What a small protein meets on the face of McjB

Let me begin with one phenylalanine on the target, a large greasy ring on a helix at the edge of the site, with serines and a lysine for neighbours. Any binder that settles here has to decide what to do with that ring and with the charge beside it.

The target is the Microcin J25-processing protein McjB C-terminal domain-containing protein, from Eubacteriales. The binder is a minibinder of 93 residues. We change it a little at a time, each mutant built on the best design so far, which I call the incumbent. Every effect I report rests on how a structure prediction model scores the interface; the structures are computed too, and nothing here is measured.

Target sequence: MKKLSLLIRKIKTFFKIDFESKVMFCKAFILCGFYRFIILNISFSKVKKLLGEKGKESDFKIDIEHYKIVKEVGFIVKLASSHTPWESKCLVQAMTAQKILKDKGIKTTLYLGVAKERNNMVAHSWLRYGQMFVTGGNGDLNYTRVGCFAK
Starting binder sequence: SSKLDEAMRTVIKLLRKAIRRNPKNKRIQRVARRIIRMLERQLKKEDVDHKAIVEIHNLMFDELDDDDDANQAFKYLFMSLMGIDIPVDVGDD

Structure prediction before any mutation:
């Protein structure tokens, strides 16, 4: 029942958003599928080339013109990933938002991190533009970085 | 054993493949064997050592960046910690 109610609400939301946001939603939806396929099937040596410059971080300065579009991309990617028939985890979301922002000339940093939760190790990925966290929240609060890529 | 234990065993197999495929690369031989020893120590423990898991990822990411099997080992361990099983070729040739 909860999933059906959420689906109906999400369909109604899609029909209410403007044309440009609809295009971005569809792009995010397709990219989520594409990056899920890439992560599951393609060697990490090749995947790293898609993520950008290893070990580098993008600028922390925020351009006011980018603030609104960066927030919208984060929202649209999260919305689209919740509508895919496949599971779209934090890494797929970060890669999708990264690509959309890169196509708009906006540089970001993708982080990989790990943490210990009681007796378990867990991993997370998040995307940063300036001092904003586009997807995945501020992972530095709970995770130790094990990799980053700027593009 | 636990899911993390199985992931660590798979990473060891991938790193042994890297060692076999790079018989004359002193850095890969030294770093991959170091990581294997670290993983073997973790497999003997009941509690996971966060610092060890971080260092293992850092060594693969920073020191073994040029080896395909080590890159796949990094990905496999990271994705396993995210709860995602990916297929890997552990080198049965």
């Amino acid at each position: 029942m909860k999933k059906l109610s959420l689906l109906i609400r999400k369909i109604k939301t899609f029909f209410k958003i403007d044309f440009e946001s609809k295009v971005m939603f569809c792009k995010a939806f397709i990219l989520c599928g594409f990056y899920r396929f890439i992560i599951l099937n393609i060697s990490f040596s090749k995947v790293k080339k898609l993520l950008g410059e290893k070990g580098k971080e993008s600028d922390f300065k925020i351009d006011i013109e980018h603030y609104k579009i960066v927030k919208e991309v984060g929202f649209i990617v999260k919305l689209a990933s919740s509508h895919t028939p496949w599971e779209s985890k934090c890494l797929v979301q970060a890669m999708t938002a990264q690509k959309i922002l890169k196509d708009k000339g906006i540089k970001t940093t993708l982080y990989l991190g790990v943490a210990k939760e009681r007796n378990n190790m867990v991993a997370h990925s998040w995307l940063r533009y300036g001092q904003m966290f586009v997807t995945g929240g501020n992972g530095d609060l709970n995770y130790t970085r094990v990799g980053c890529f700027a593009k | 054993s636990s899911k993390l234990d199985e992931a660590m065993r798979t990473v060891i197999k991938l790193l042994r493949k890297a060692i076999r495929r790079n018989p004359k690369n002193k850095r890969i031989q030294r770093v991959a064997r170091r990581i294997i020893r670290m993983l073997e120590r973790q497999l003997k423990k009941e509690d996971v050592d966060h610092k060890a898991i971080v260092e293992i990822h850092n060594l693969m990411f920073d020191e073994l960046d040029d080896d395909d099997d080590a890159n796949q080992a990094f990905k496999y361990l990271f994705m396993s910690l995210m709860g995602i099983d990916i297929p890997v070729d552990v080198g049965d040739d």

That phenylalanine is the target's Phe44, and the lysine is Lys48. Further along are Lys54, a greasy patch on the strands around Leu112, Val114, Ala123 and Val146, and the exposed Met121. The binder covers all this mainly with helices 3 and 4.

The first mutant carries two swaps on binder helix 4, p.Asn71Arg and p.Phe78Met. Asn71 rests on the target's Phe44 and hydrogen-bonds to Ser45 and Lys48, while Phe78 fills the patch formed by Leu112, Gly113, Val114, Ala123 and Val146. This mutant is predicted to bind the target far less avidly than the incumbent, which stays as it is. The model finds no pose it trusts, so there are no new contacts to read. Arginine would bring positive charge towards Lys48, which may contribute, but the two swaps cannot be separated.

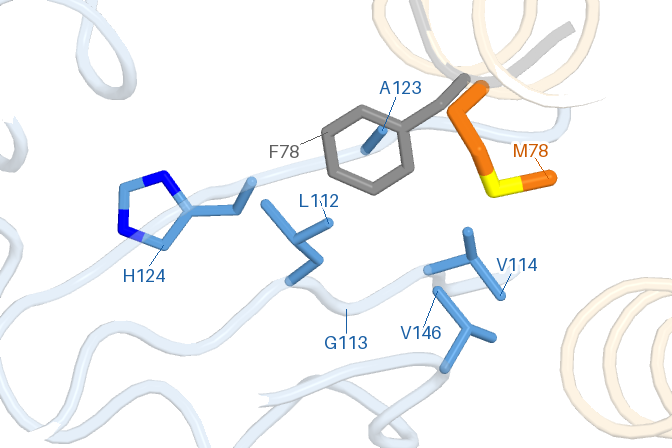
Close-up of p.Phe78Met laid onto the earlier design's pose, old side chain gray, new one orange, and target residues Leu112, Gly113, Val114, Ala123, His124 and Val146 blue. Each close-up shows one of several predicted models, with close polar atoms joined by dashes; the text follows the consensus of the predictions, so the two can differ.

Next, p.Val54Thr on helix 3 comes with p.Met82Gly on helix 4. Val54 touches the target's Thr144; Met82 reaches Cys90, Leu91 and Ala123. Binding is evaluated for the pair, which is predicted to hurt it badly, so the incumbent stays. Thr54 now meets Val146, Gly82 keeps only a backbone hydrogen bond with Leu91, and the whole pose shifts. Glycine has no side chain to cover the greasy residues Met82 covered, a likely part of the loss, though Thr54 may share in it.

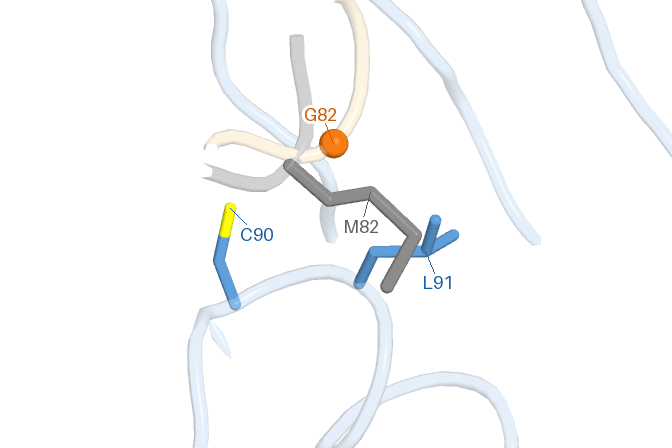
Close-up of p.Met82Gly, with the old binder laid onto the new pose and target residues Cys90 and Leu91 drawn.

Back to Phe78, still on its greasy patch in the incumbent. This mutant has p.Phe78Gln together with p.Pro87Met, in the loop after helix 4, where Pro87 only grazes the target's Leu40. Predicted affinity: strongly decreased relative to the incumbent, which we keep. Gln78 makes only slight contact with the patch, and Met87 finds no lasting partner. The likely reason is polarity: glutamine's amide is a poor match for such greasy surroundings. Met87 clouds the verdict a little.

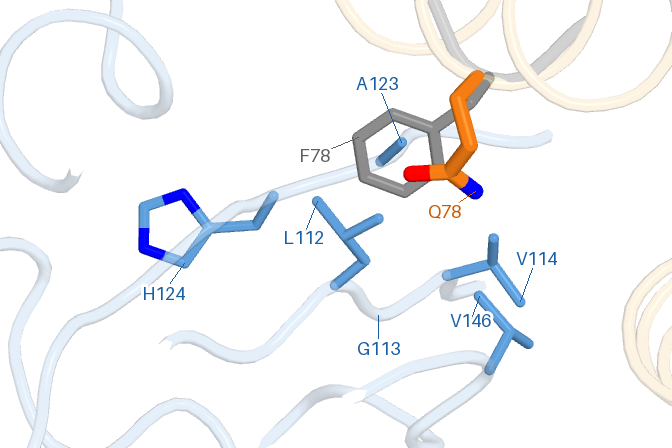
Close-up of p.Phe78Gln with target residues Leu112, Gly113, Val114, Ala123, His124 and Val146.

Now a single swap in that same loop, p.Ile86Tyr. Ile86 sits against the target's Leu40. The mutant is predicted to bind less avidly than the incumbent, and is set aside. Tyr86 still lies against Leu40, but elsewhere the binder loses the backbone hydrogen bond from Asp65 to Lys48 and the contact between Met79 and Leu91. Perhaps tyrosine is simply too bulky here, and disturbs its surroundings.

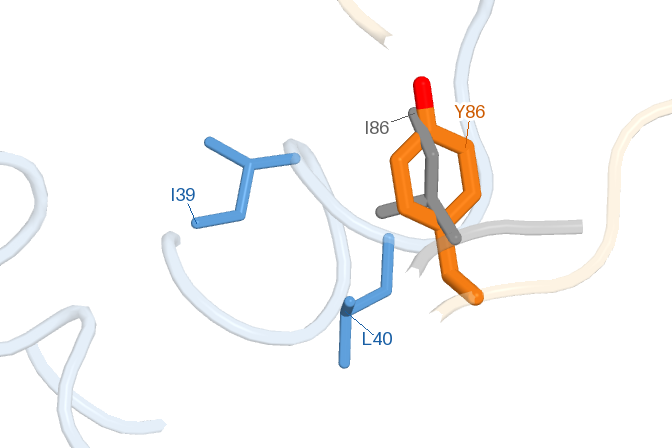
Close-up of p.Ile86Tyr with target residues Ile39 and Leu40.

Helix 3 next, with p.Phe61His, plus p.Asp68Met on helix 4. Phe61 lays its ring on the target's Lys54, Gly147 and Phe149, and its backbone hydrogen-bonds to Lys54. Asp68 hydrogen-bonds to Ser45. Binding is evaluated for this mutant, and the two swaps together are predicted to hurt it severely; the incumbent stands. His61 keeps the backbone bond but loses Gly147, and Met68 hardly meets Ser45. Methionine cannot replace aspartate's hydrogen bond, and histidine is smaller and more polar than phenylalanine; either could matter.

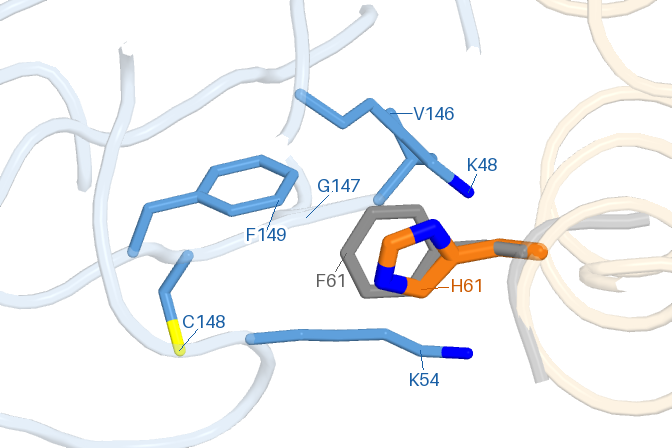
Close-up of p.Phe61His with target residues Lys48, Lys54, Val146, Gly147, Cys148 and Phe149.

The same position again, alone this time: p.Phe61Tyr. The old ring's partners are as before, Lys54, Gly147 and Phe149. Predicted affinity for this mutant: decreased relative to the incumbent, which therefore remains. Yet Tyr61 keeps every one of those contacts and adds hydrogen bonds to the backbone of Gly55 and Cys148. The one loss is remote, between Val48 and Met121. The contacts do not explain this result; a cost for burying a polar hydroxyl is possible, no more.

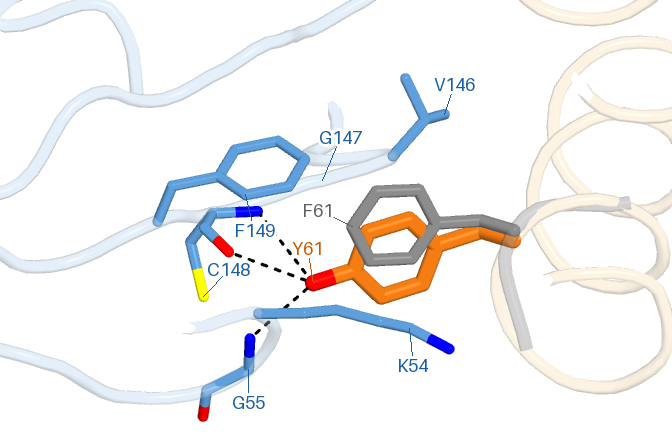
Close-up of p.Phe61Tyr with target residues Lys54, Gly55, Val146, Gly147, Cys148 and Phe149.

Now p.His50Leu on helix 3 with p.Leu81Met on helix 4. His50 touches the target's Ala115, Lys116 and Met121 and hydrogen-bonds to Thr144. Leu81 covers Val114, Met121, Val122 and Ala123, and shares a backbone hydrogen bond with Ala123. This mutant is predicted to bind more avidly than the incumbent, so both swaps are carried forward. Leu50 gives up the bond to Thr144 but adds Val114, and Met81 keeps all that Leu81 had. A greasy leucine plausibly suits Val114 and Met121 better than histidine does, but the gain belongs to the pair.

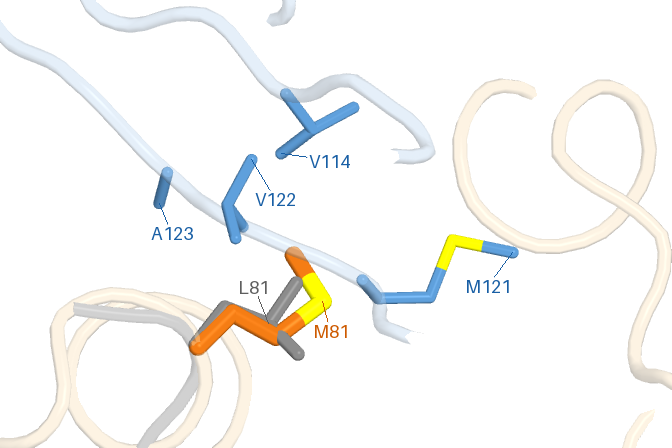
Close-up of p.Leu81Met with target residues Val114, Met121, Val122 and Ala123.

On this new incumbent we try p.Asp68Glu and p.Asn71Gln, both on helix 4. Asp68 hydrogen-bonds to the target's Ser45. Asn71 rests on Phe44 and Ser45 and bonds to Ser45 and Lys48. Binding is evaluated for the two together, and they are predicted to help it; both are kept. Glu68 now only brushes Ser43 and Ser45, while Gln71 leaves Phe44, holds its hydrogen bond to Lys48 and lies along that lysine. The longer, still polar glutamine may simply suit Lys48, though Glu68 could equally contribute.

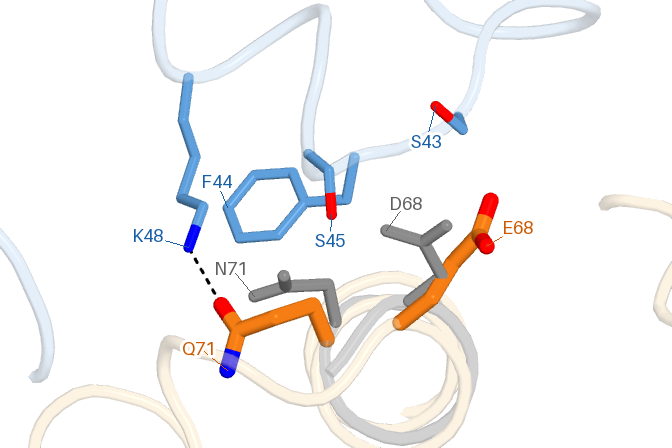
Close-up of p.Asn71Gln and p.Asp68Glu with target residues Ser43, Phe44, Ser45 and Lys48.

The next mutant pairs p.Leu50Tyr on helix 3 with p.Phe74Ile on helix 4. Leu50 covers the target's Val114, Ala115, Lys116 and Met121; Phe74 lies against Phe44, Leu112 and Val146. Predicted affinity: greatly decreased relative to the incumbent, which is unchanged. No trustworthy pose emerges, so the new contacts are unknown. Isoleucine has no aromatic ring to offer Phe44, and tyrosine is much larger than leucine; the model does not say which matters more.

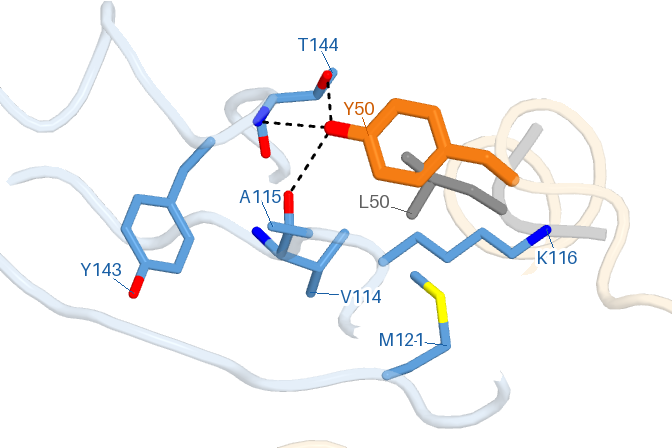
Close-up of p.Leu50Tyr with target residues Val114, Ala115, Lys116, Met121, Tyr143 and Thr144.

Here we have p.Ile53Tyr on helix 3 and p.Gln72Ile on helix 4. Ile53 touches the target's Met121, and the side chain of Gln72 hydrogen-bonds to the backbone of Phe44. The mutant is predicted to bind far less avidly than the incumbent, and goes no further. Tyr53 still meets Met121, but Ile72 has no steady partner, and Asp47 loses its salt bridge with Lys116. Isoleucine's side chain cannot hydrogen-bond, which may be part of the trouble, with Tyr53 not excluded.

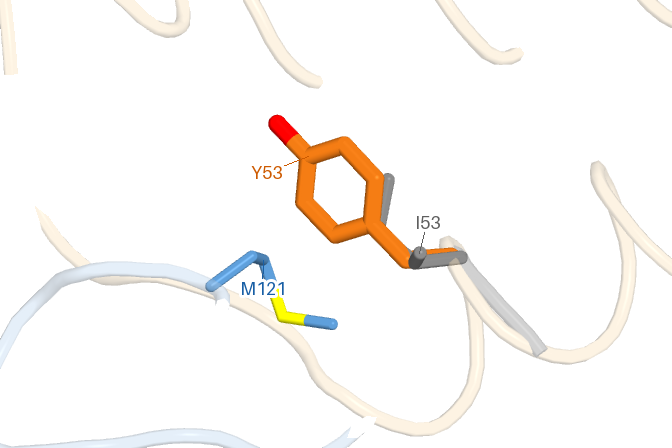
Close-up of p.Ile53Tyr with target residue Met121.

One swap now, p.Lys75Trp, on helix 4. Lys75 lies against our opening residue, Phe44, and its side chain hydrogen-bonds to the backbone of the target's Ile39 and Ile42. Binding is evaluated for this mutant, and the swap is predicted to help; Trp75 joins the incumbent. The hydrogen bonds go, and the new side chain covers Phe44 and Leu91. A broad aromatic surface against greasy neighbours is the natural explanation, and since this swap is alone, the predicted gain is its own.

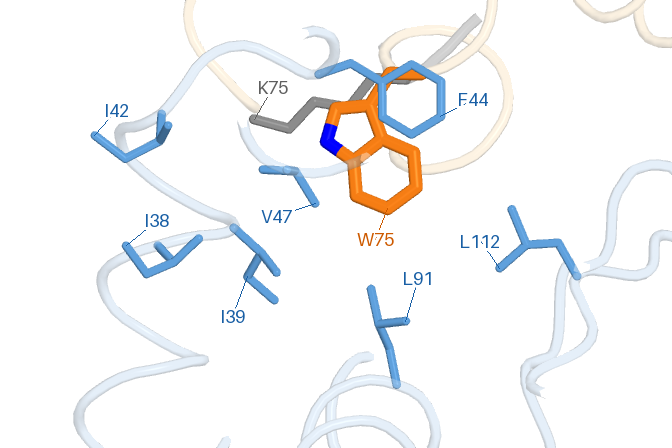
Close-up of p.Lys75Trp with target residues Ile38, Ile39, Ile42, Phe44, Val47, Leu91 and Leu112.

We return to helix 3 with p.Phe61Trp. Phe61 still bonds to Lys54 through its backbone and sets its ring on Lys54, Gly147 and Phe149. Predicted affinity for the mutant: matched to the incumbent, so Phe61 stays. Trp61 keeps all those contacts and adds Cys148. It is another large, mostly greasy aromatic, which probably explains why so little changes.

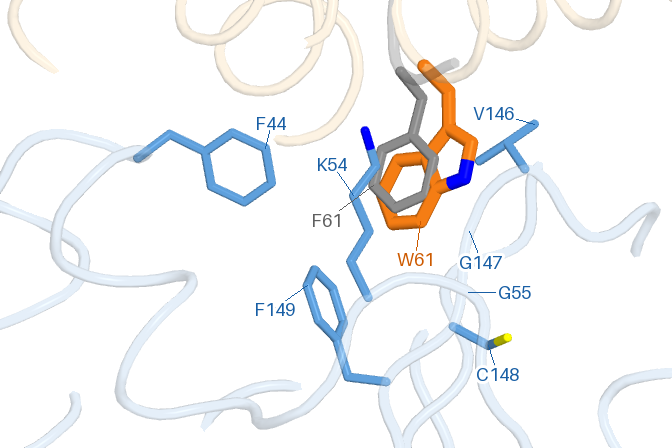
Close-up of p.Phe61Trp with target residues Phe44, Lys54, Gly55, Val146, Gly147, Cys148 and Phe149.

Two loop positions next, p.Asp47Phe and p.Asp65Ser. Asp47 makes a salt bridge with the target's Lys116; Asp65 makes salt bridges with Lys48 and Lys54. The mutant is predicted to bind about as well as the incumbent, which is retained. Phe47 moves onto Asn119, and Ser65, without a charge, scarcely meets the two lysines. Perhaps these salt bridges, exposed to water, are worth little, or one swap offsets the other.

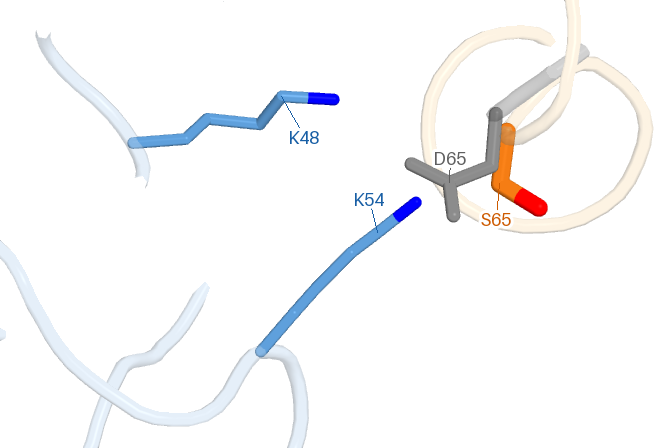
Close-up of p.Asp65Ser with target residues Lys48 and Lys54.

Met82 on helix 4 is up again, now as p.Met82Gln and alone. The methionine covers the target's Cys90, Leu91 and Ala123. Binding is evaluated for this mutant, and the swap is predicted neither to help nor to hurt; Met82 stays. Gln82 holds on to Ala123, lets go of Cys90 and Leu91, and gains a hydrogen bond to Ser125. That new polar contact may pay for the greasy ones lost.

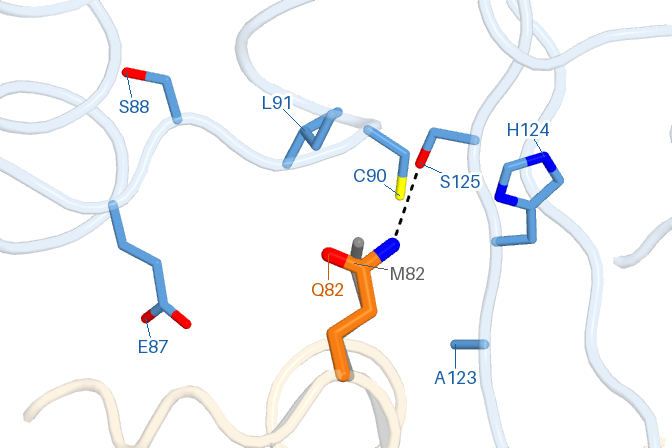
Close-up of p.Met82Gln with target residues Glu87, Ser88, Cys90, Leu91, Ala123, His124 and Ser125.

Then p.His57Leu on helix 3 with p.Met79Asn on helix 4. His57 touches the target's Val146; Met79 reaches Ile39 and Leu91. Predicted affinity: matched to the incumbent, which we leave alone. Leu57 keeps Val146 and adds Val114, whereas Asn79 nearly loses its two partners. A greasier residue at one end and a more polar one at the other may cancel out, though this pair cannot prove it.

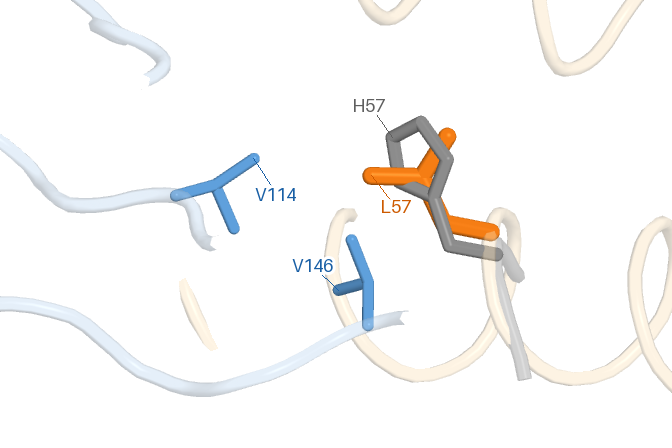
Close-up of p.His57Leu with target residues Val114 and Val146.

Position 50 again, with p.Leu50Ile on helix 3 and p.Gln72Phe on helix 4. Leu50 covers Val114, Ala115, Lys116 and Met121 on the target; Gln72 has its side-chain hydrogen bond to the backbone of Phe44. The mutant is predicted to bind less avidly than the incumbent, so neither swap is taken. Ile50 loses Val114, and Phe72 makes only marginal contact with Phe44. Phenylalanine cannot replace glutamine's hydrogen bond, a possible reason, but Ile50 may be responsible too.

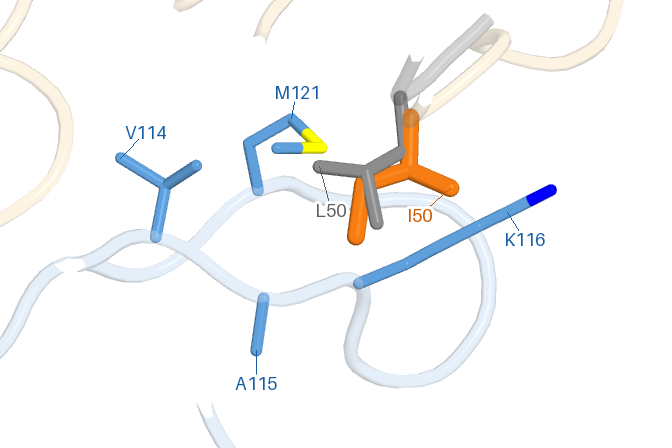
Close-up of p.Leu50Ile with target residues Val114, Ala115, Lys116 and Met121.

Now p.Met81Val on helix 4 and p.Ile86Val in the loop after it. Met81 covers the target's Val114, Met121 and Val122 and shares a backbone hydrogen bond with Ala123; Ile86 sits on Leu40. Binding is evaluated for the two, which are predicted to leave it essentially unchanged, and the incumbent is kept. Val81 loses Val114 and the backbone bond but touches Ala123, and Val86 only skims Ile39. Both valines are still greasy, which may be enough here.

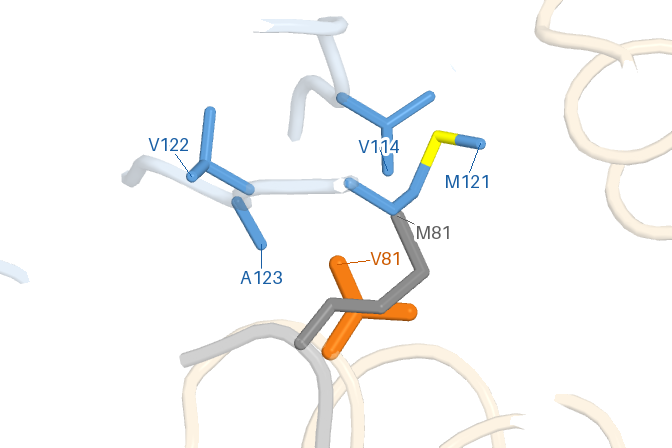
Close-up of p.Met81Val with target residues Val114, Met121, Val122 and Ala123.

And p.Gly83Phe, in the loop just past helix 4, where the glycine has no steady contact with the target. Predicted affinity for this mutant: matched to the incumbent, and Gly83 stays. Phe83 merely grazes Val122, while Met81 picks up Ala123. A large greasy side chain with so little to cover would be expected to add little.

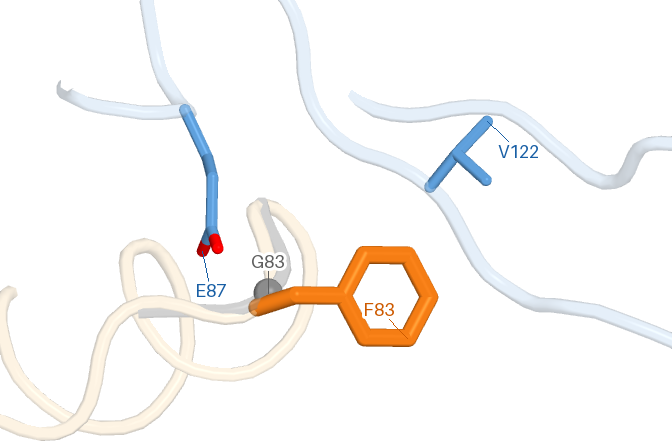
Close-up of p.Gly83Phe with target residues Glu87 and Val122.

That was the last mutant, so the incumbent is now the best design overall. It differs from the start by p.His50Leu, p.Asp68Glu, p.Asn71Gln, p.Lys75Trp and p.Leu81Met, and is predicted to bind far better than the start.

Best design sequence: SSKLDEAMRTVIKLLRKAIRRNPKNKRIQRVARRIIRMLERQLKKEDVDLKAIVEIHNLMFDELDDDEDAQQAFWYLFMSMMGIDIPVDVGDD

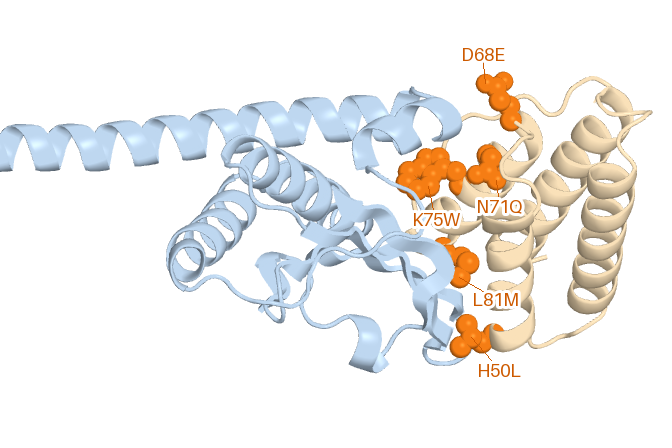
The whole final complex, target pale blue and binder pale orange, with the side chains that differ from the start as orange spheres.

So what does this target want from a binder? The predictions favor a greasy core on helix 4. Phe78 fills the patch around Leu112, Val114, Ala123 and Val146, and both mutants that replace it fare far worse, though each carries a second swap. Beside it, the clearest lesson is Trp75: an aromatic against Phe44 and Leu91 is predicted to beat a lysine.

On helix 3, position 61 wants a large, mostly greasy aromatic near Lys54 and Phe149. Phenylalanine and tryptophan look equivalent, tyrosine worse, and histidine is doubtful because it came with another swap. Position 50 seems to want leucine against Val114 and Met121; histidine, tyrosine and isoleucine all sit in the weaker designs, but always with company.

Near Lys48, a polar side chain such as Gln71 is favored, with Glu68 beside it, and arginine at 71 looks unwise. Gln72 is best left polar, since both greasy replacements appear in weaker mutants, although its hydrogen bond to Phe44 is also missing from one mutant that improved.

Elsewhere there is room. Position 82 accepts glutamine as readily as methionine, while glycine there appears in a much weaker mutant. Position 86 prefers not to be tyrosine. The salt bridges of Asp47 and Asp65 look dispensable, at least when both are replaced together. What to avoid, then, is polarity against the greasy strands, bulk where the fit is already close, and positive charge beside the target's lysines. All of this is what the predictions favor, and only an experiment can say whether any of these designs binds.